# Design review: an antibody Fv against bacterial ribosomal protein uL24

The starting design is an antibody Fv that lies across several strands and adjoining loops of its target, uL24, a protein of the bacterial large ribosomal subunit.

Target sequence: MHVKKDDKVIVISGKDKGSIGKVIKGFPKENRVIVENVNVRKKHLKATNQMQQAGIVEEACPIDASNVLLYCDTCKKGVRAGVKVNDGKKERYCKKCNATFK

Starting design: VH: EVQLVESGGGLVKPGGSLRLSCAASGFTFSKYAMHWVRQTPEKRLEWVATINAKGDRTYFPDSVKGRFTISRDNAKNSLYLQMNSLRAEDTAVYYCARNLNNYTELGSLVMDVWGQGTTVTVSS VL: DIVMTQTPLSLSVTPGQPASISCKSSQRLDKFKYYIYLNWYLQKPGQSPQLLIYYADFRLSGVPDRFSGSGSGTDFTLKISRVEAEDVGVYYCMQSEQLPLTFGGGTKVEIK

Modelled complex:
Amino acid sequence: MHVKKDDKVIVISGKDKGSIGKVIKGFPKENRVIVENVNVRKKHLKATNQMQQAGIVEEACPIDASNVLLYCDTCKKGVRAGVKVNDGKKERYCKKCNATFK
Amino acid sequence: EVQLVESGGGLVKPGGSLRLSCAASGFTFSKYAMHWVRQTPEKRLEWVATINAKGDRTYFPDSVKGRFTISRDNAKNSLYLQMNSLRAEDTAVYYCARNLNNYTELGSLVMDVWGQGTTVTVSS
Amino acid sequence: DIVMTQTPLSLSVTPGQPASISCKSSQRLDKFKYYIYLNWYLQKPGQSPQLLIYYADFRLSGVPDRFSGSGSGTDFTLKISRVEAEDVGVYYCMQSEQLPLTFGGGTKVEIK
Repeated sequence: MHVKKDDKVIVISGKDKGSIGKVIKGFPKENRVIVENVNVRKKHLKATNQMQQAGIVEEACPIDASNVLLYCDTCKKGVRAGVKVNDGKKERYCKKCNATFK
Repeated sequence: EVQLVESGGGLVKPGGSLRLSCAASGFTFSKYAMHWVRQTPEKRLEWVATINAKGDRTYFPDSVKGRFTISRDNAKNSLYLQMNSLRAEDTAVYYCARNLNNYTELGSLVMDVWGQGTTVTVSS
Repeated sequence: DIVMTQTPLSLSVTPGQPASISCKSSQRLDKFKYYIYLNWYLQKPGQSPQLLIYYADFRLSGVPDRFSGSGSGTDFTLKISRVEAEDVGVYYCMQSEQLPLTFGGGTKVEIK
């Protein structure tokens, strides 16, 4: 996958298009990712007695990794990344502006 | 730096009342659901209360329901636990904790940042 | 309520050796399709609990990769691949499948 945990990404298709968030977890075998605040679904907790309100839990759910790109803060848009070696260590960089991704 | 600091613990007799406070800093407090968790002298952890980010929905286990009230003041970045009709079994270290994510309602109900705790002792 | 049972109650580990902690729940924690609602906390001596693993195998950012979680249904495991001195403390599992939130009884990990 072109993105990994903790990457800042932008959603480029679907109902959450334009949303920017951090990758929480990748599912490489399924080519899916969970992105913070993206594809959030509601789950109602069971009320156990009359005095307690039914709870609403919210969960970010997986989306197809093809629906996201790395977000470059310098370019202010989704970009593709290249890989370069810096002091013997591989680093990803923005192909548009050469800024390094962490 | 994200910090939570509890205060208001002390010694109180059975049947008494005590109000705990939690001062939050280093994050946008009003966006996060908040929790109270206590640790008994036997080192067991027990969930005590949860309040959503807006403060209009609250949740309690049966053991404290009707005796404890959770509230927040988002303008003061403060969380509160009002404890009434205290019993010996309420003796514990009380922690406030931040919910992991800042969703509109409760989010994941997982606590990522904890305060250092304040000790409540209920004894004759 | 969902009862959480941890084993062992304590373990003593030689530095650099692996450790494994079991947590069993009285009900399934994987009823929602994408998440398993089992979480792991560490309480180091004199400190408050800190989150290590959430949703069974999601390692919190900043937690060393020697910590890993696994399991499904009602049976869960926390593994430490190489125990270090800073890993000493009491480990607790917690379920977030339903209210009330409930914790395991804890597993004390000691060096030597």

Numbering runs sequentially along each chain and follows no antibody scheme. Heavy-chain CDR-H3 lies along the target strand from Ile56 to Glu59, while CDR-H2 meets the stretch from Gln52 to Gly55. Light-chain CDR-L1 covers target Ile34 and Glu59 to Pro62, CDR-L2 reaches Ile24 and Lys25, and CDR-L3 meets Leu45. All structures and changes in binding here come from computation, not measurement.

## 1. Heavy-chain p.Thr104Lys

This mutation is predicted to make little difference, so the starting design stays. The CDR-H3 residue hydrogen-bonds to target Glu58 through its backbone both before and after, which probably explains why the side chain can change.

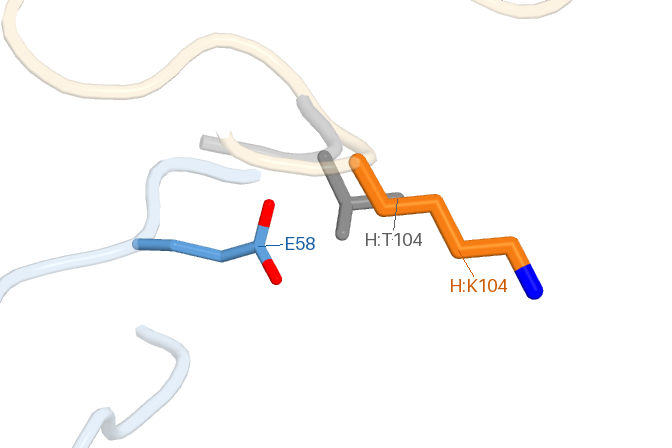
Heavy-chain p.Thr104Lys beside target Glu58, with the old side chain gray, the new one orange and the target blue. Only one of the repeated predictions is pictured each time, with dashes for its possible hydrogen bonds; some don't hold up in repeat predictions, and the text doesn't count them.

## 2. Light-chain p.Glu97Asp

The predicted effect is positive, and this mutant becomes the best design so far. In CDR-L3, glutamate only grazes target Lys43 and Leu45, whereas aspartate forms a salt bridge with Lys43. The shorter side chain appears to place the same charge more usefully.

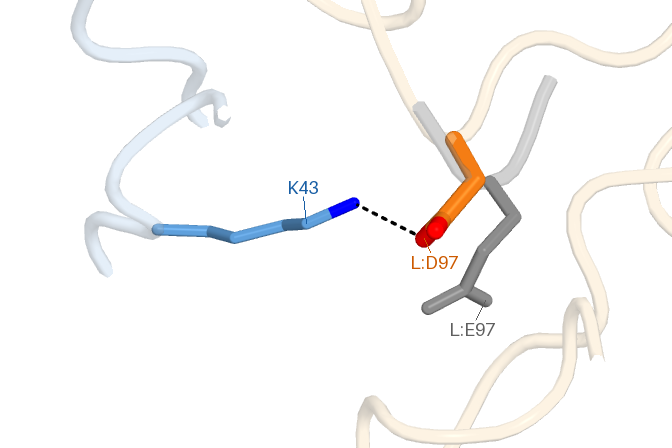
Light-chain p.Glu97Asp beside target Lys43.

## 3. Heavy-chain p.Gly107Lys

Lysine here is expected to hurt and is not kept. The CDR-H3 glycine lightly brushes target Val57 to Glu59, and the mutant cannot be placed reliably on the target. A long side chain may not fit so near the strand, though there are no new contacts to confirm this.

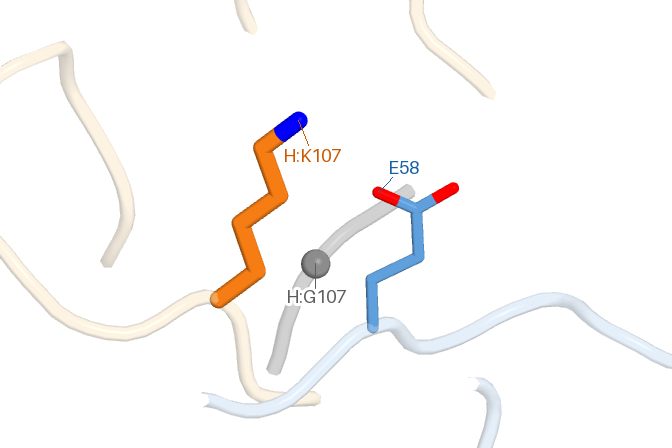
Heavy-chain p.Gly107Lys near target Glu58.

## 4. Heavy-chain p.Tyr103Lys

The predicted effect is negative, so tyrosine stays. Its ring rests against target Asn37, Glu58 and Glu59. Lysine hydrogen-bonds to Asn37 and still meets Glu58 but leaves Glu59, and heavy-chain Glu105 loses its backbone bond to Glu58. The broad ring may help seat CDR-H3.

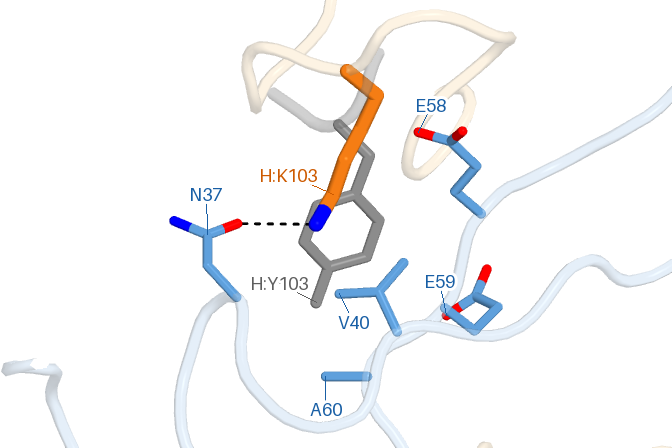
Heavy-chain p.Tyr103Lys among target Asn37, Val40, Glu58, Glu59 and Ala60.

## 5. Light-chain p.Tyr34Glu

This CDR-L1 mutation is expected to hurt and is dropped. Tyrosine lies against target Cys61 and Pro62, while glutamate only skims Lys43 and Cys61. The salt bridge from light-chain Asp97 to target Lys43 also disappears. A carboxylate seems a poor substitute for a ring on this nonpolar patch.

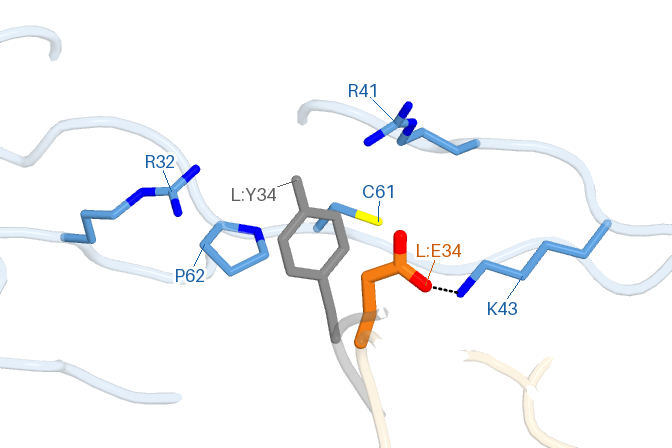
Light-chain p.Tyr34Glu with target Arg32, Arg41, Lys43, Cys61 and Pro62.

## 6. Heavy-chain p.Glu105Gly

Removing this side chain has a negative predicted effect, and glutamate remains. Glycine keeps the backbone hydrogen bond to target Glu58 but gives up the packing against Ile56 and Glu58. That lost surface, or a floppier CDR-H3, could account for the result.

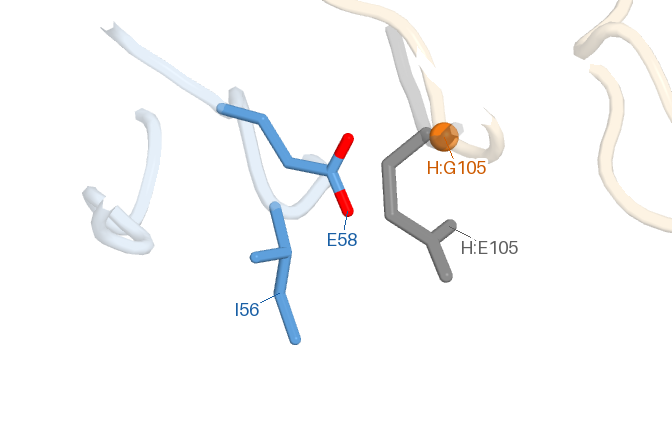
Heavy-chain p.Glu105Gly beside target Ile56 and Glu58.

## 7. Heavy-chain p.Leu109Phe

Phenylalanine is expected to hurt, so the best design so far is unchanged. Both residues reach from CDR-H3 to target Leu45 and Val57, but the mutant loses light-chain contacts with target Ile34, Glu59 and Cys61. The bulkier ring may nudge the neighbouring loops.

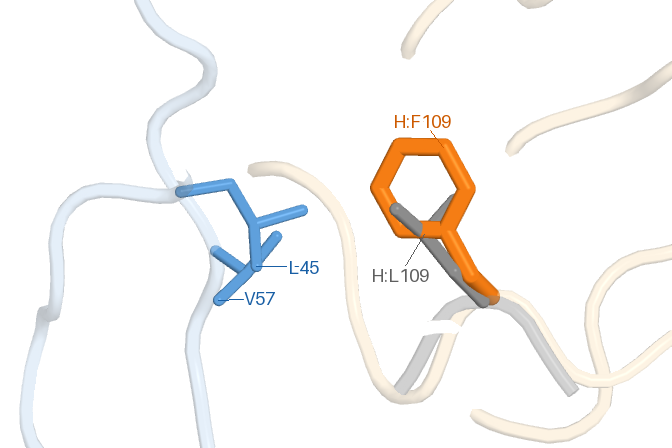
Heavy-chain p.Leu109Phe beside target Leu45 and Val57.

## 8. Heavy-chain p.Tyr59Pro

The predicted effect of this CDR-H2 mutation is negative, and it is set aside. Tyrosine covers target Gln53 and Gly55, whereas proline scarcely reaches Met51 and Gln53. Gains elsewhere, including a salt bridge from heavy-chain Glu105 to target Lys42, apparently do not make up for the missing ring.

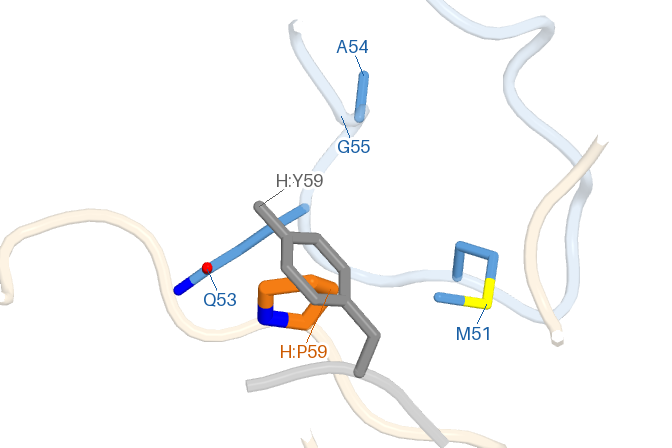
Heavy-chain p.Tyr59Pro with target Met51, Gln53, Ala54 and Gly55.

## 9. Heavy-chain p.Glu105Ile

Isoleucine is expected to hurt badly and is rejected. Glutamate lies along target Ile56 and Glu58, but the mutant has no dependable placement. Together with the glycine result, this suggests a preference for a long, polar side chain, with branching near the backbone perhaps especially disruptive.

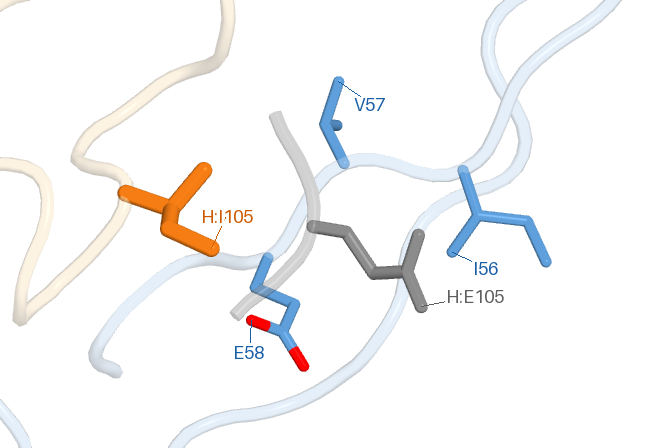
Heavy-chain p.Glu105Ile, laid onto the earlier design's pose, with target Ile56, Val57 and Glu58.

## 10. Light-chain p.Tyr34Gly

For this mutant the predicted effect is negative, so tyrosine is retained. Glycine removes the ring that covers target Cys61 and Pro62, and the resulting pose is uncertain. As with glutamate, the loss of that packing is a plausible cause.

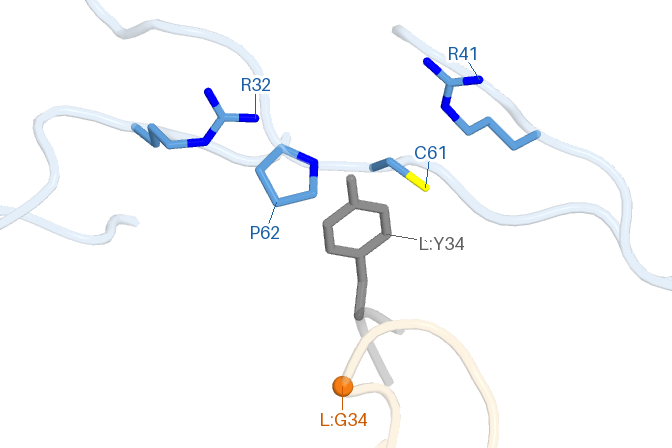
Light-chain p.Tyr34Gly with target Arg32, Arg41, Cys61 and Pro62.

## 11. Light-chain p.Leu99Ile

The predicted effect is about neutral, and the mutation is not carried forward. Isoleucine preserves CDR-L3's contact with target Leu45 and its backbone pairing with Lys46 and Thr48. Added contact with target Ala47 may offset lost hydrogen bonds, including those from the backbone of heavy-chain Thr104 and Glu105 to target Glu58.

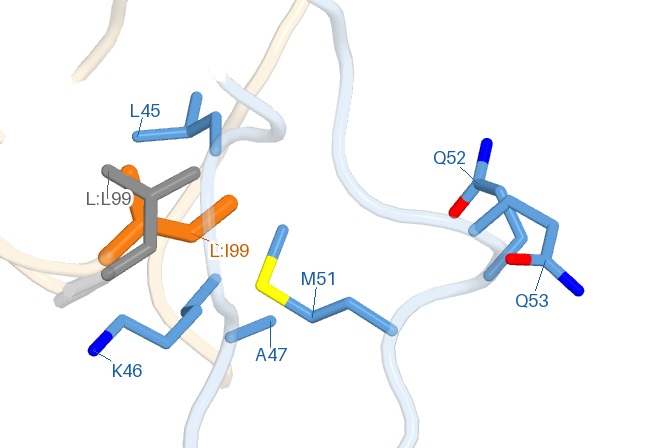
Light-chain p.Leu99Ile with target Leu45 to Ala47 and Met51 to Gln53.

## 12. Light-chain p.Tyr35His

Histidine is expected to help, and it joins light-chain Asp97 in the best design so far. Like tyrosine, it touches target Ile34 and Glu59 and hydrogen-bonds to the backbone of Ala60, though it no longer packs against Ala60. The pose shifts, giving heavy-chain Tyr103 a hydrogen bond to target Asn37 and heavy-chain Leu106 a backbone bond to target Glu58. The benefit may come from this reseating of CDR-H3.

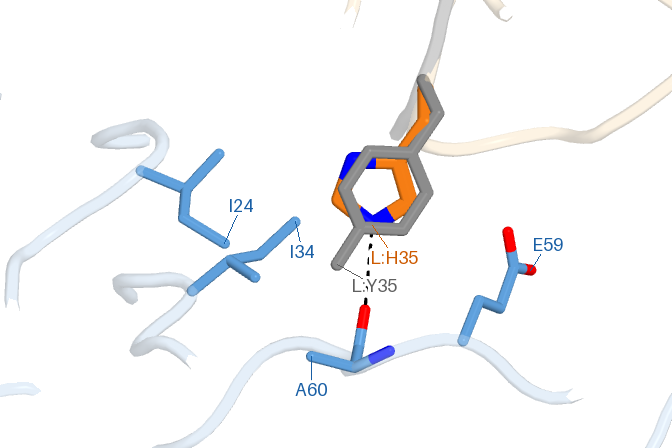
Light-chain p.Tyr35His, with the old binder laid onto the new pose, among target Ile24, Ile34, Glu59 and Ala60.

## 13. Heavy-chain p.Glu105Gly / light-chain p.Ile36Asp

Together these mutations have a strongly negative predicted effect, and neither is kept. Beforehand, heavy-chain Glu105 contacts target Ile56 and Glu58, while light-chain Ile36 has no consistent target contact. The mutant cannot be positioned with confidence. The glycine was already unfavourable alone, and aspartate might disturb CDR-L1, but its share is unknown.

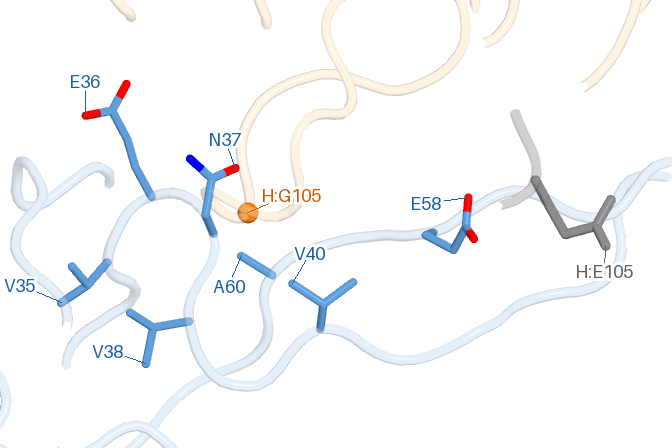
Heavy-chain p.Glu105Gly, laid onto the earlier design's pose, with target residues including Asn37, Val40, Glu58 and Ala60.

## 14. Heavy-chain p.Val110Gly

This mutation is expected neither to help nor to hurt much, and is not adopted. Neither residue makes lasting contact with the target. CDR-H3 loses hydrogen bonds to target Asn37 and Glu58, perhaps balanced by a new bond from heavy-chain Tyr59 to the backbone of target Ile56.

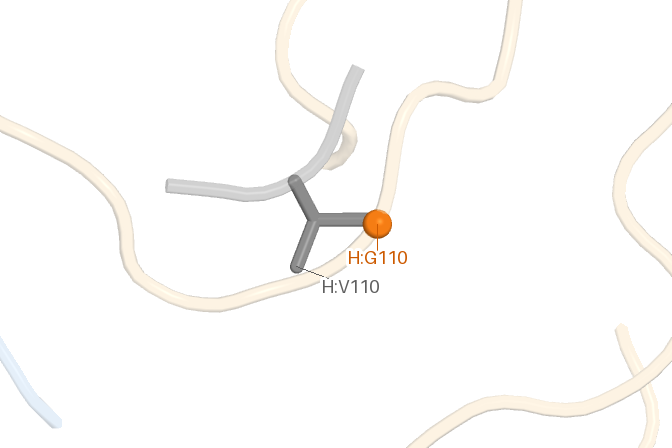
Heavy-chain p.Val110Gly, with no target residue near enough to draw.

## 15. Heavy-chain p.Tyr103Asn

The predicted effect is strongly negative, leaving tyrosine in place. Tyrosine hydrogen-bonds to target Asn37 and lies against Asn37, Val40 and Glu58, while asparagine hardly reaches Glu58. The pose shifts, and heavy-chain Thr104 loses its bonds to target Glu58. As with lysine, a polar group seems unable to replace the ring's surface.

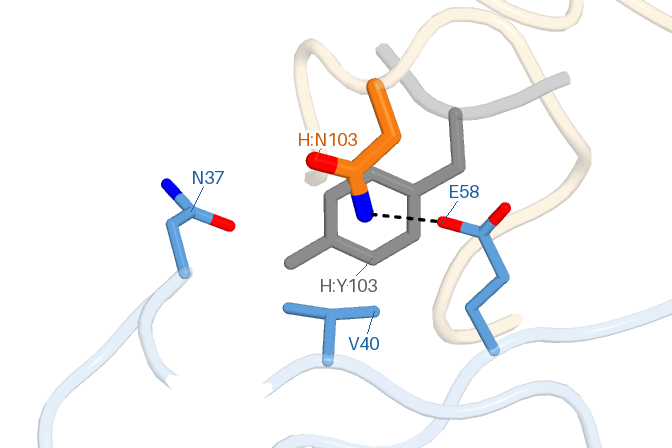
Heavy-chain p.Tyr103Asn beside target Asn37, Val40 and Glu58.

## 16. Heavy-chain p.Val110Ala / light-chain p.His35Leu

This pair is expected to help greatly, and both mutations are kept. Light-chain Leu35 gives up histidine's contact with target Glu59 and its bond to Ala60, settling against Ile24, Lys25 and Ile34, a largely nonpolar surface suited to leucine. Heavy-chain Ala110, like valine, makes no regular target contact. Elsewhere, heavy-chain Asn101 gains a hydrogen bond to target Glu36. Neither mutation is tested alone, so the credit cannot be divided.

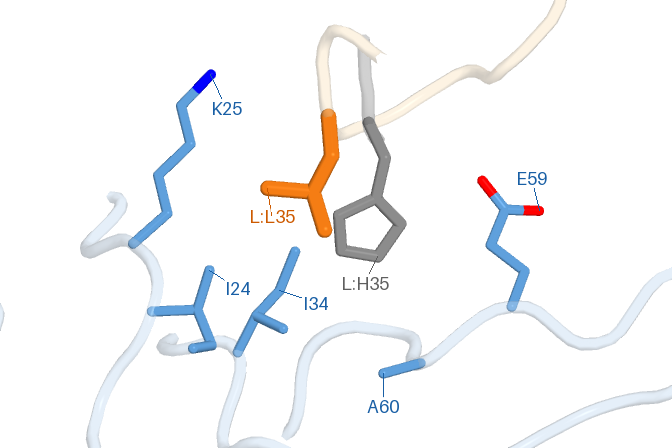
Light-chain p.His35Leu among target Ile24, Lys25, Ile34, Glu59 and Ala60.

## The best design overall

Mutant 16 ranks highest, with a confidently modelled interface and far better predicted binding than the start. Relative to the start, it carries heavy-chain p.Val110Ala and light-chain p.Tyr35Leu/p.Glu97Asp.

Final design: VH: EVQLVESGGGLVKPGGSLRLSCAASGFTFSKYAMHWVRQTPEKRLEWVATINAKGDRTYFPDSVKGRFTISRDNAKNSLYLQMNSLRAEDTAVYYCARNLNNYTELGSLAMDVWGQGTTVTVSS VL: DIVMTQTPLSLSVTPGQPASISCKSSQRLDKFKYLIYLNWYLQKPGQSPQLLIYYADFRLSGVPDRFSGSGSGTDFTLKISRVEAEDVGVYYCMQSDQLPLTFGGGTKVEIK

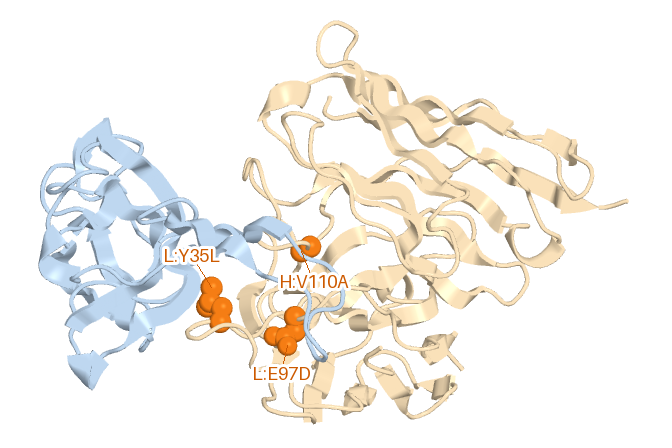
The final complex, with the target pale blue, the binder pale orange and side chains that differ from the start as orange spheres.

## What this target wants

The predictions favour a CDR-H3 whose backbone, at heavy-chain positions 104 to 106, hydrogen-bonds along target Ile56 to Glu58. Around it they favour tyrosine rings: heavy-chain Tyr103 over target Val40 and Glu58, heavy-chain Tyr59 over target Gln53 and Gly55, and light-chain Tyr34 over target Cys61 and Pro62.

They also favour leucine at light-chain 35, facing target Ile24 and Ile34, at least when paired with heavy-chain Ala110. Aspartate is preferred to glutamate at light-chain 97, although its salt bridge is not among the final design's contacts.

The changes to avoid, on these predictions, are removing those rings, replacing heavy-chain Glu105 with glycine or isoleucine, and adding bulk at heavy-chain Gly107 or Leu109. Lysine at heavy-chain 104, glycine at heavy-chain 110 and isoleucine at light-chain 99 appear tolerated but bring no expected gain.